# Side-chain substitutions in a nanobody against a DUF6974 protein

The target is a DUF6974 domain-containing protein from Pseudomonadota.

Target sequence, possibly one domain of the protein: MSDIFTSVVLVTFPSEVQYDNWLTKFKTFYNKKAIEFLSENGQISQRASRVWGDDVIRITIIWTYRDYDAYERCQKFHSQWGKVGGKYIAKASGYRGYEVWSDLDVISQG

Starting nanobody, numbered sequentially rather than by an antibody scheme: EVQLVESGGGLVQAGGSLRLSCVASGITLGNGPLAWYRQPPGNERDWVATIDPDDTYYADSVKGRFTVSRDNAKNTLYLQMNSLEPEDTATYYCWDNSNVIWGQGTLVTVSS

Folding the sequences together gives this model.
């Protein structure tokens, strides 16, 4: 049983050029100061991965947060990225929920 | 002493114009996105406009009326506000994404 809150977004791009532009800006936006700020507000991790083996240009972005309140605090920051990055994408689909199991639960059993 | 200081707020009649300035001191404005936000009385801080090296972006409620710009030589971010409406009444804050820092705010009051 966990308060950990997870957000997963799939982002689809119309071209490699738009994906490249988006990724360059994404890396600049999420610099060290930004990541430290997000961590102080309860973000645990943020990872983006290119989907493999598909004609469609797509990435997954996965966030984890200490709890739902941390998710809400951090959304104020992430929404700023949405204003800049949104013009490069064709589509985004989001999924969110509470963590129901983690291998860390097994490791922490004493 | 790192800070962003907004100025140019005040009382203005509906239909009027104001130009806000945000001067960075002790730091250079970042090369990433810079933004203006506003907080109406008793409400949350809402996004208004963003400028990055390539483009400008605006909330729907201000498109065509507000213009964001920057002057790197003066280390300053600007917001030109035209055709002001009472709904534009708020404290306006500047934001530097690269440096993760807010300004202290300047109050704009638009009377009917």
């Amino acid at each position: 049983m966990s308060d950990i809150f997870t957000s997963v977004v799939l982002v689809t791009f119309p071209s490699e050029v738009q994906y490249d532009n988006w990724l360059t800006k994404f890396k600049t936006f999420y610099n060290k100061k930004a990541i430290e700020f997000l961590s102080e507000n309860g973000q645990i991790s943020q990872r983006a991965s290119r989907v493999w083996g598909d004609d469609v240009i797509r990435i997954t972005i996965i966030w984890t947060y200490r709890d739902y309140d941390a998710y809400e605090r951090c959304q104020k920051f992430h929404s700023q990225w949405g204003k800049v990055g949104g013009k490069y994408i064709a589509k985004a689909s989001g999924y969110r929920g509470y963590e129901v199991w983690s291998d860390l639960d097994v490791i922490s059993q004493g | 002493e790192v800070q962003l200081v907004e100025s140019g707020g005040g009382l203005v009649q509906a239909g009027g114009s104001l130009r806000l300035s945000c001067v960075a001191s002790g730091i250079t404005l970042g090369n990433g996105p810079l933004a203006w936000y506003r907080q109406p009385p008793g409400n949350e801080r809402d996004w208004v406009a963003t400028i990055d090296p390539d483009d400008t972006y605006y909330a729907d409620s201000v498109k065509g009326r507000f213009t964001v710009s920057r002057d790197n030589a003066k280390n300053t971010l600007y917001l030109q506000m035209n055709s002001l409406e009472p709904e534009d009444t708020a404290t306006y804050y500047c934001w530097d994404n690269s440096n993760v820092i807010w300004g202290q705010g300047t109050l704009v009051t638009v009377s009917s």

All structures and binding outcomes here are computed predictions, not measurements.

Round 1. The first substitution is Pro33 to Tyr, in the nanobody's CDR1 loop. The starting design has no reliable placement on the target, so the proline has no contacts to go by. Note on this substitution: predicted binding goes up greatly, and it is carried forward. The tyrosine lies against target Lys25, Thr28, Phe29 and Val84 and hydrogen-bonds to the Lys25 backbone. Its broad ring probably anchors the loop by bridging helical residues far apart in the target's sequence.

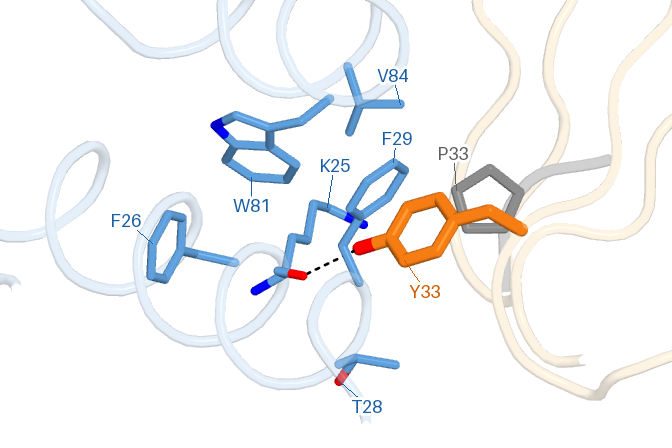
Pro33 to Tyr, with the old side chain gray, the new one orange, and target residues including Lys25, Thr28, Phe29 and Val84 blue. Here and below, any dashes link polar atoms that lie close in one sampled model; the text counts only contacts that most of the models share.

Round 2. Trp95 to Lys replaces a CDR3 residue that rests against target Phe77 and Gln80 and hydrogen-bonds to the latter. The predicted binding outlook is strongly negative, so Trp95 stays. The variant can no longer be placed with confidence. A flexible, charged chain presumably cannot supply the flat surface that tryptophan offers this helix.

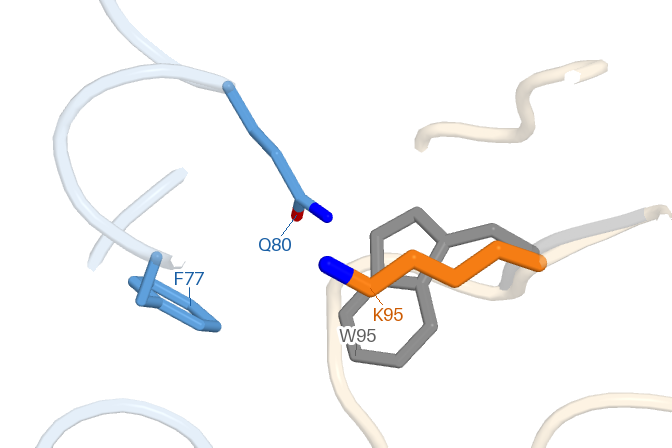
Trp95 to Lys, laid onto the earlier design's pose, with target Phe77 and Gln80.

Round 3. Tyr57 to Gln alters CDR2, where the tyrosine hydrogen-bonds to target Lys25 and Tyr88 and leans on Val84 and Lys87. It would seem that this leaves predicted affinity much lower, and Tyr57 is kept. No dependable pose emerges. Glutamine can also form hydrogen bonds, which suggests that the ring's reach and packing are what it fails to replace.

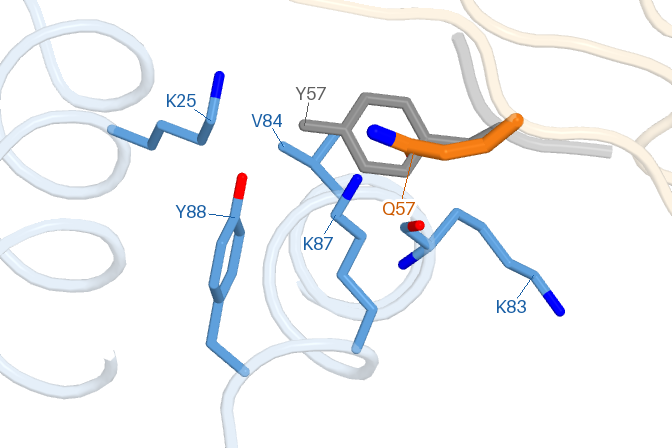
Tyr57 to Gln, with target Lys25, Lys83, Val84, Lys87 and Tyr88.

Round 4. Leu29 to Phe changes a CDR1 residue that has no consistent contact with the target. The substitution enhances modelled affinity and joins the best design so far. The new ring has no lasting target contact either, but nanobody Asp55 gains a hydrogen bond to target Tyr88. The effect may be indirect, through the shape of the loops, though the contacts do not establish this.

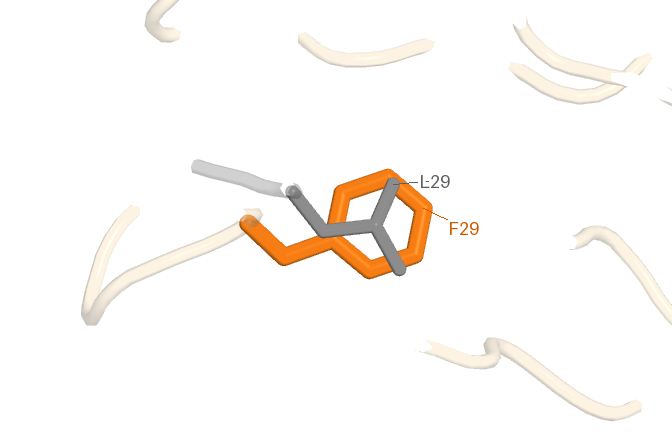
Leu29 to Phe in the nanobody, with no target residue close enough to draw.

Round 5. Asp52 to Tyr replaces a CDR2 carboxylate that forms a salt bridge with target Lys25. Computed binding goes down sharply, and Asp52 remains. The tyrosine meets target Lys25, Thr28, Phe29 and Val84, hydrogen-bonding to the backbones of Lys25 and Phe29. However, the pose shifts, and nanobody Tyr33 loses its hydrogen bond and its packing against Lys25 and Thr28. The two rings apparently compete for one patch, so the new contacts cost both a charge pair and part of an existing anchor.

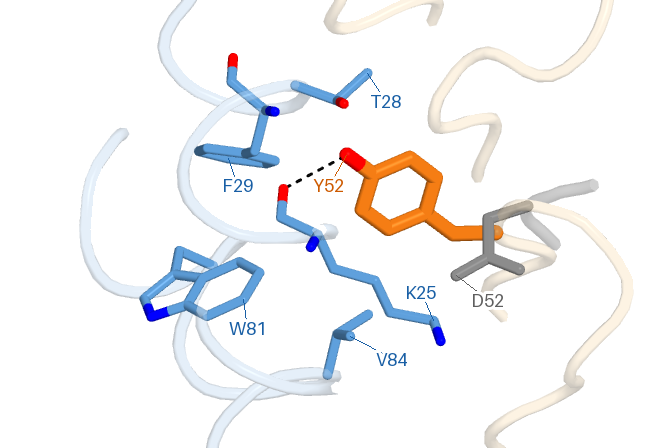
Asp52 to Tyr, with target Lys25, Thr28, Phe29, Trp81 and Val84.

Round 6. Tyr33 to Phe removes the hydroxyl from the CDR1 residue that covers target Lys25, Thr28, Phe29 and Val84 and hydrogen-bonds to the Lys25 backbone. The modelled binding outlook is positive, making this the best design so far. Phenylalanine keeps the same packing partners without the hydrogen bond, while nanobody Asn97 loses contact with target Phe77. The ring seems to be what matters here, and the hydroxyl's bond may not have repaid the cost of taking it out of water.

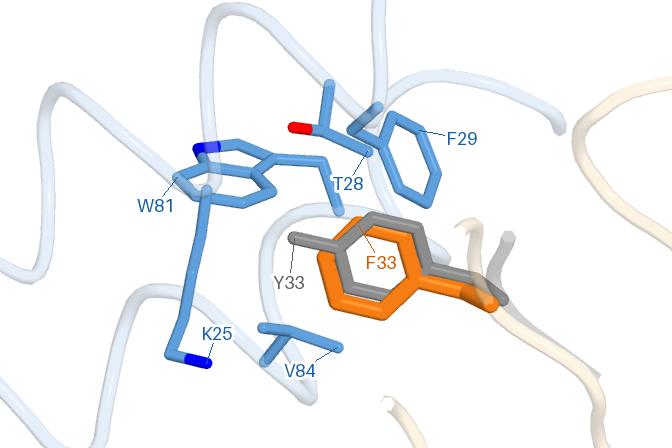
Tyr33 to Phe, with target Lys25, Thr28, Phe29, Trp81 and Val84.

Round 7. Val100 to Ser changes a CDR3 side chain nestled against target Lys33, Phe37 and Phe77. This appears to leave computed affinity far lower, so the valine is retained. The nanobody loses any well-defined placement. Phenylalanine rings and the carbon stem of a lysine make a greasy surface, which a small polar serine probably matches poorly.

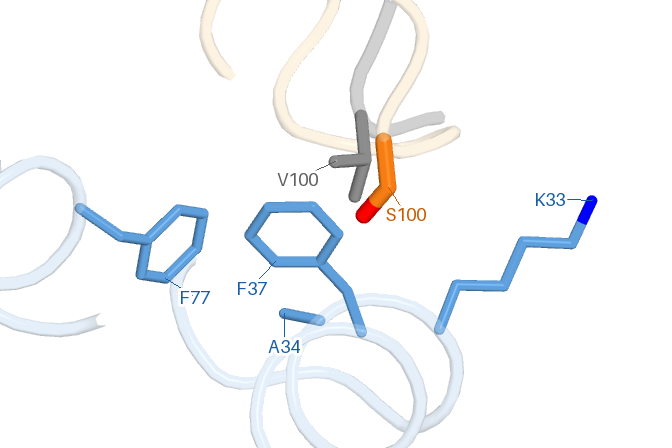
Val100 to Ser, with target Lys33, Ala34, Phe37 and Phe77.

Round 8. Thr56 to Leu affects a CDR2 residue that only grazes target Lys87. The substitution is roughly neutral with respect to predicted affinity and is not carried forward. Leucine makes the same marginal contact. Extra hydrophobic surface probably earns little unless the target is near enough to bury it.

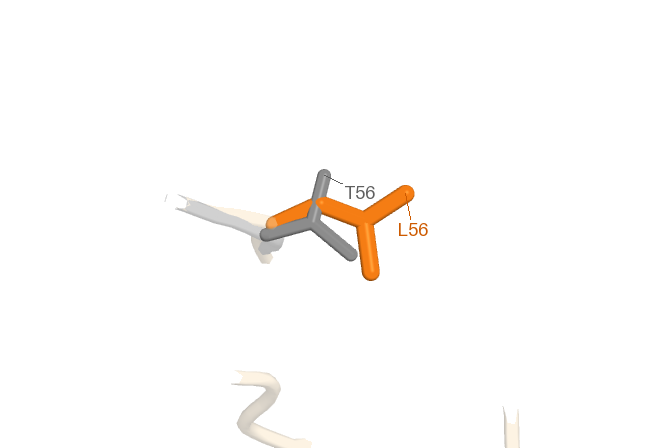
Thr56 to Leu, with no target residue near enough to be shown.

Round 9. Asn31 to Pro replaces a CDR1 residue in faint contact with target Thr28. Note on this change: expected binding stays about where it was, and Asn31 is kept. Proline makes no persistent contact with the target. The asparagine's touch apparently contributes little, and the loop seems to tolerate a more constrained backbone here.

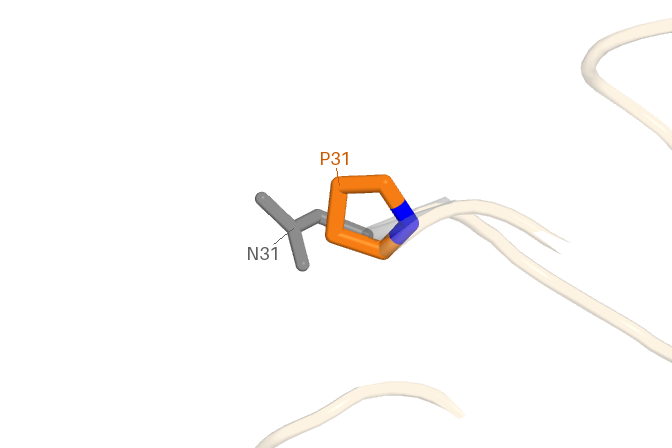
Asn31 to Pro in the nanobody, with no target residue within drawing distance.

Round 10. Phe33 to Leu trades the CDR1 ring that spans target Lys25, Thr28, Phe29 and Val84 for a branched aliphatic chain. The computed binding outlook is strongly negative, so Phe33 stays. Leucine reaches only Phe29 and Val84, and the hydrogen bond from nanobody Asp55 to target Tyr88 disappears. Being hydrophobic seems insufficient without the breadth to cover Lys25 and Thr28 too.

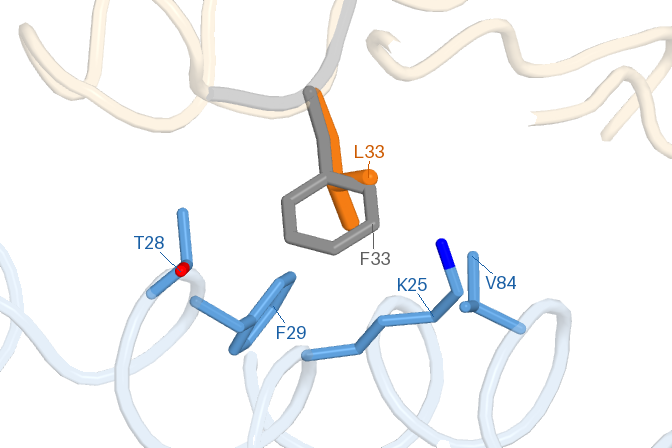
Phe33 to Leu, with target Lys25, Thr28, Phe29 and Val84.

Round 11. Asp55 to Phe replaces a CDR2 residue that forms a salt bridge with target Lys87 and a hydrogen bond with Tyr88. It would seem that modelled affinity ends up about where it was, and Asp55 remains. The ring lies against Lys87 in place of both polar interactions. That packing may compensate, or the polar bonds may be worth little in competition with water.

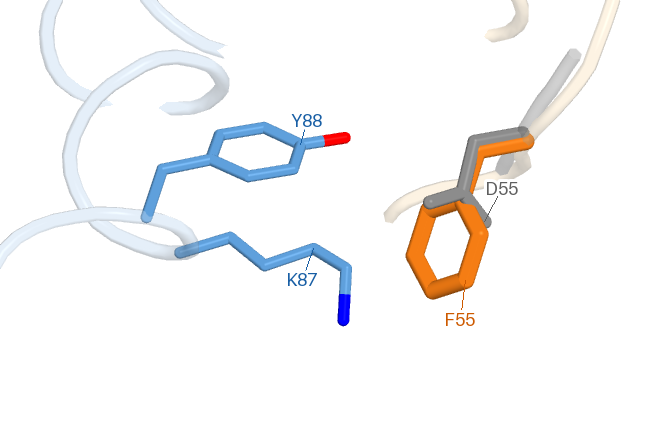
Asp55 to Phe, with target Lys87 and Tyr88.

Round 12. Phe33 to Pro puts the starting residue back where the ring contacts target Lys25, Thr28, Phe29 and Val84. The substitution greatly reduces predicted affinity and is dropped. Proline touches only Phe29 and Val84. Nanobody Tyr37 gains a hydrogen bond to target Gln80, and nanobody Asn97 regains target Phe77. In CDR2, however, Thr50 parts from target Val84, and Asp55 and Tyr57 lose their hydrogen bonds to target Tyr88. The aromatic ring may therefore help seat the neighbouring loop as well.

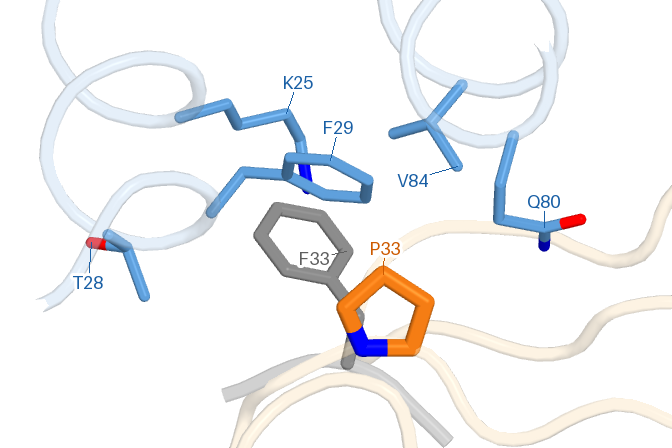
Phe33 to Pro, with target Lys25, Thr28, Phe29, Gln80 and Val84.

Round 13. Phe33 to Ile puts a beta-branched side chain where phenylalanine meets target Lys25, Thr28, Phe29 and Val84. Predicted binding goes down, and the best design so far is unchanged. Isoleucine keeps only target Phe29, again suggesting that this patch suits an aromatic ring. The loss is milder than with leucine or proline, which its own contacts do not explain, although the CDR2 hydrogen bonds survive this time.

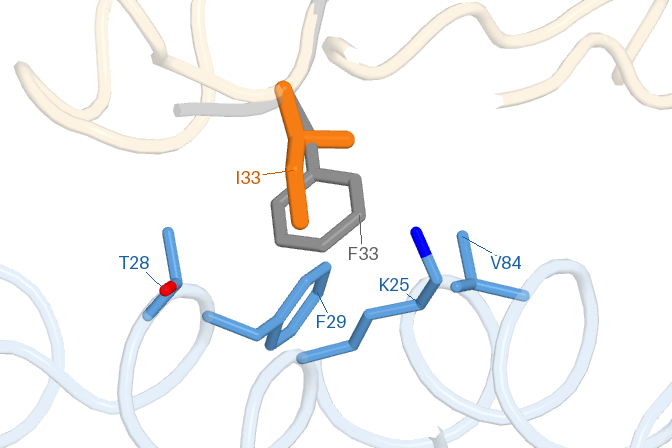
Phe33 to Ile, with target Lys25, Thr28, Phe29 and Val84.

Round 14. Asn99 to Gln lengthens a CDR3 amide that hydrogen-bonds to target Lys33. The predicted binding outlook is about neutral, so Asn99 stays. Glutamine preserves the bond and adds some packing against the same lysine. A flexible lysine can probably accommodate either length, and the added contact brings no evident benefit.

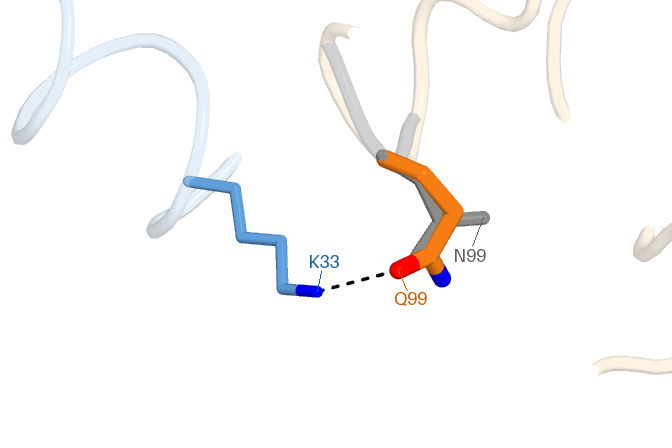
Asn99 to Gln, with target Lys33.

Round 15. Gly32 to Tyr adds a large side chain at a CDR1 position that just brushes target Thr28. This seems to leave expected affinity lower, and the glycine is kept. The tyrosine does settle against Thr28, so the contacts alone do not explain the decline. Glycine permits backbone shapes that other residues resist, and the loop may need that freedom next to Phe33.

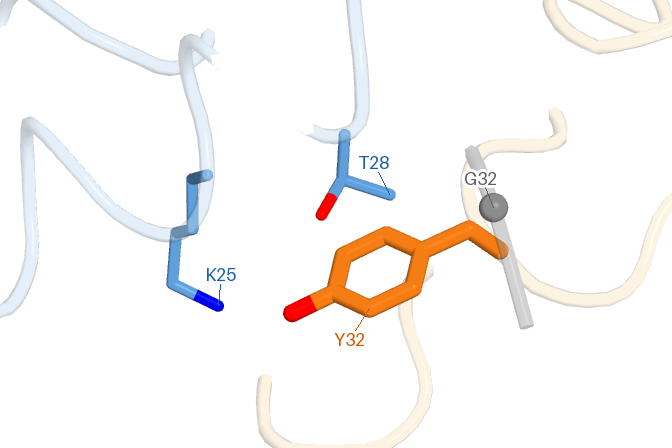
Gly32 to Tyr, with target Lys25 and Thr28.

Round 16. Asn97 to Phe replaces a CDR3 residue that sits against target Phe29 and hydrogen-bonds to its backbone. The substitution sharply reduces computed affinity, so Asn97 remains. The ring contacts target Phe29 and Gln80 but cannot make that hydrogen bond. It may leave a backbone group without a partner, or it may simply be too bulky here.

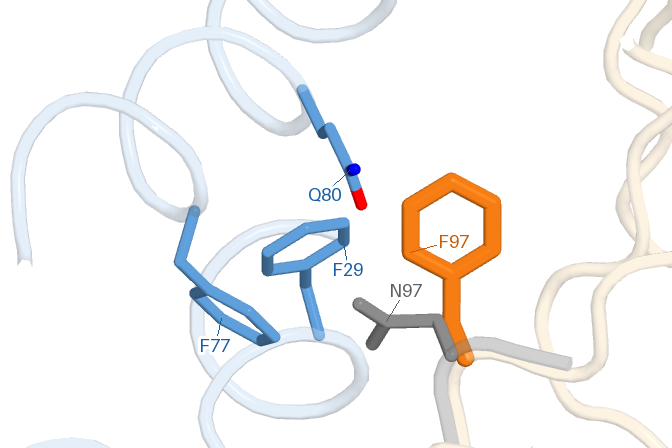
Asn97 to Phe, with target Phe29, Phe77 and Gln80.

The best design overall comes from round 6 and is predicted to bind far better than the starting nanobody. It differs from the start by Leu29 to Phe and Pro33 to Phe, the latter reached by way of tyrosine.

Final sequence: EVQLVESGGGLVQAGGSLRLSCVASGITFGNGFLAWYRQPPGNERDWVATIDPDDTYYADSVKGRFTVSRDNAKNTLYLQMNSLEPEDTATYYCWDNSNVIWGQGTLVTVSS

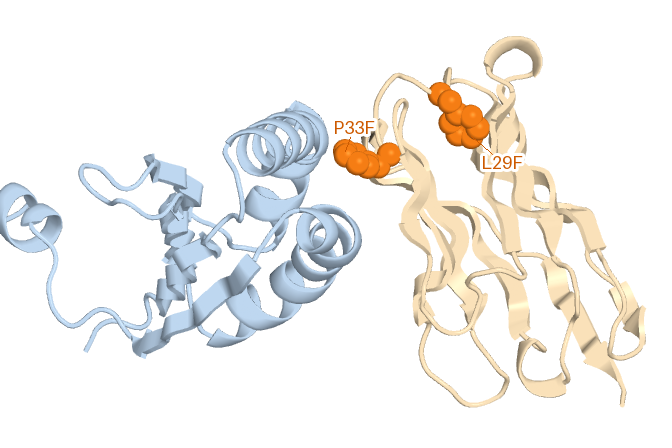
The whole final complex, with the target pale blue, the nanobody pale orange, and its substituted side chains Phe29 and Phe33 as orange spheres.

On this largely helical site, the predictions favor a binder with well-fitted aromatic and hydrophobic anchors. Nanobody position 33 does best with a ring across target Lys25, Thr28, Phe29 and Val84, with phenylalanine ahead of tyrosine. The other anchors are Tyr57 against target Val84, Lys87 and Tyr88, Trp95 against target Phe77 and Gln80, and Val100 against target Lys33, Phe37 and Phe77. Phenylalanine is also favored over leucine at nanobody position 29, apparently indirectly.

Beside these anchors, the predictions favor keeping the nanobody's compact residues: Asp52 paired with target Lys25, Asn97 bonded to the backbone of target Phe29, and Gly32 in CDR1. Nanobody Tyr37, Trp47, Thr50, Asp54 and Ser98 also make contact, but their importance is untested. Positions 31, 55, 56 and 99 each tolerate the one alternative tried, without clear gain. The changes to avoid, on these predictions, are non-aromatic residues at 33, polar or charged non-aromatic replacements for the other anchors, and bulky rings at 32, 52 or 97, even when they create new contacts.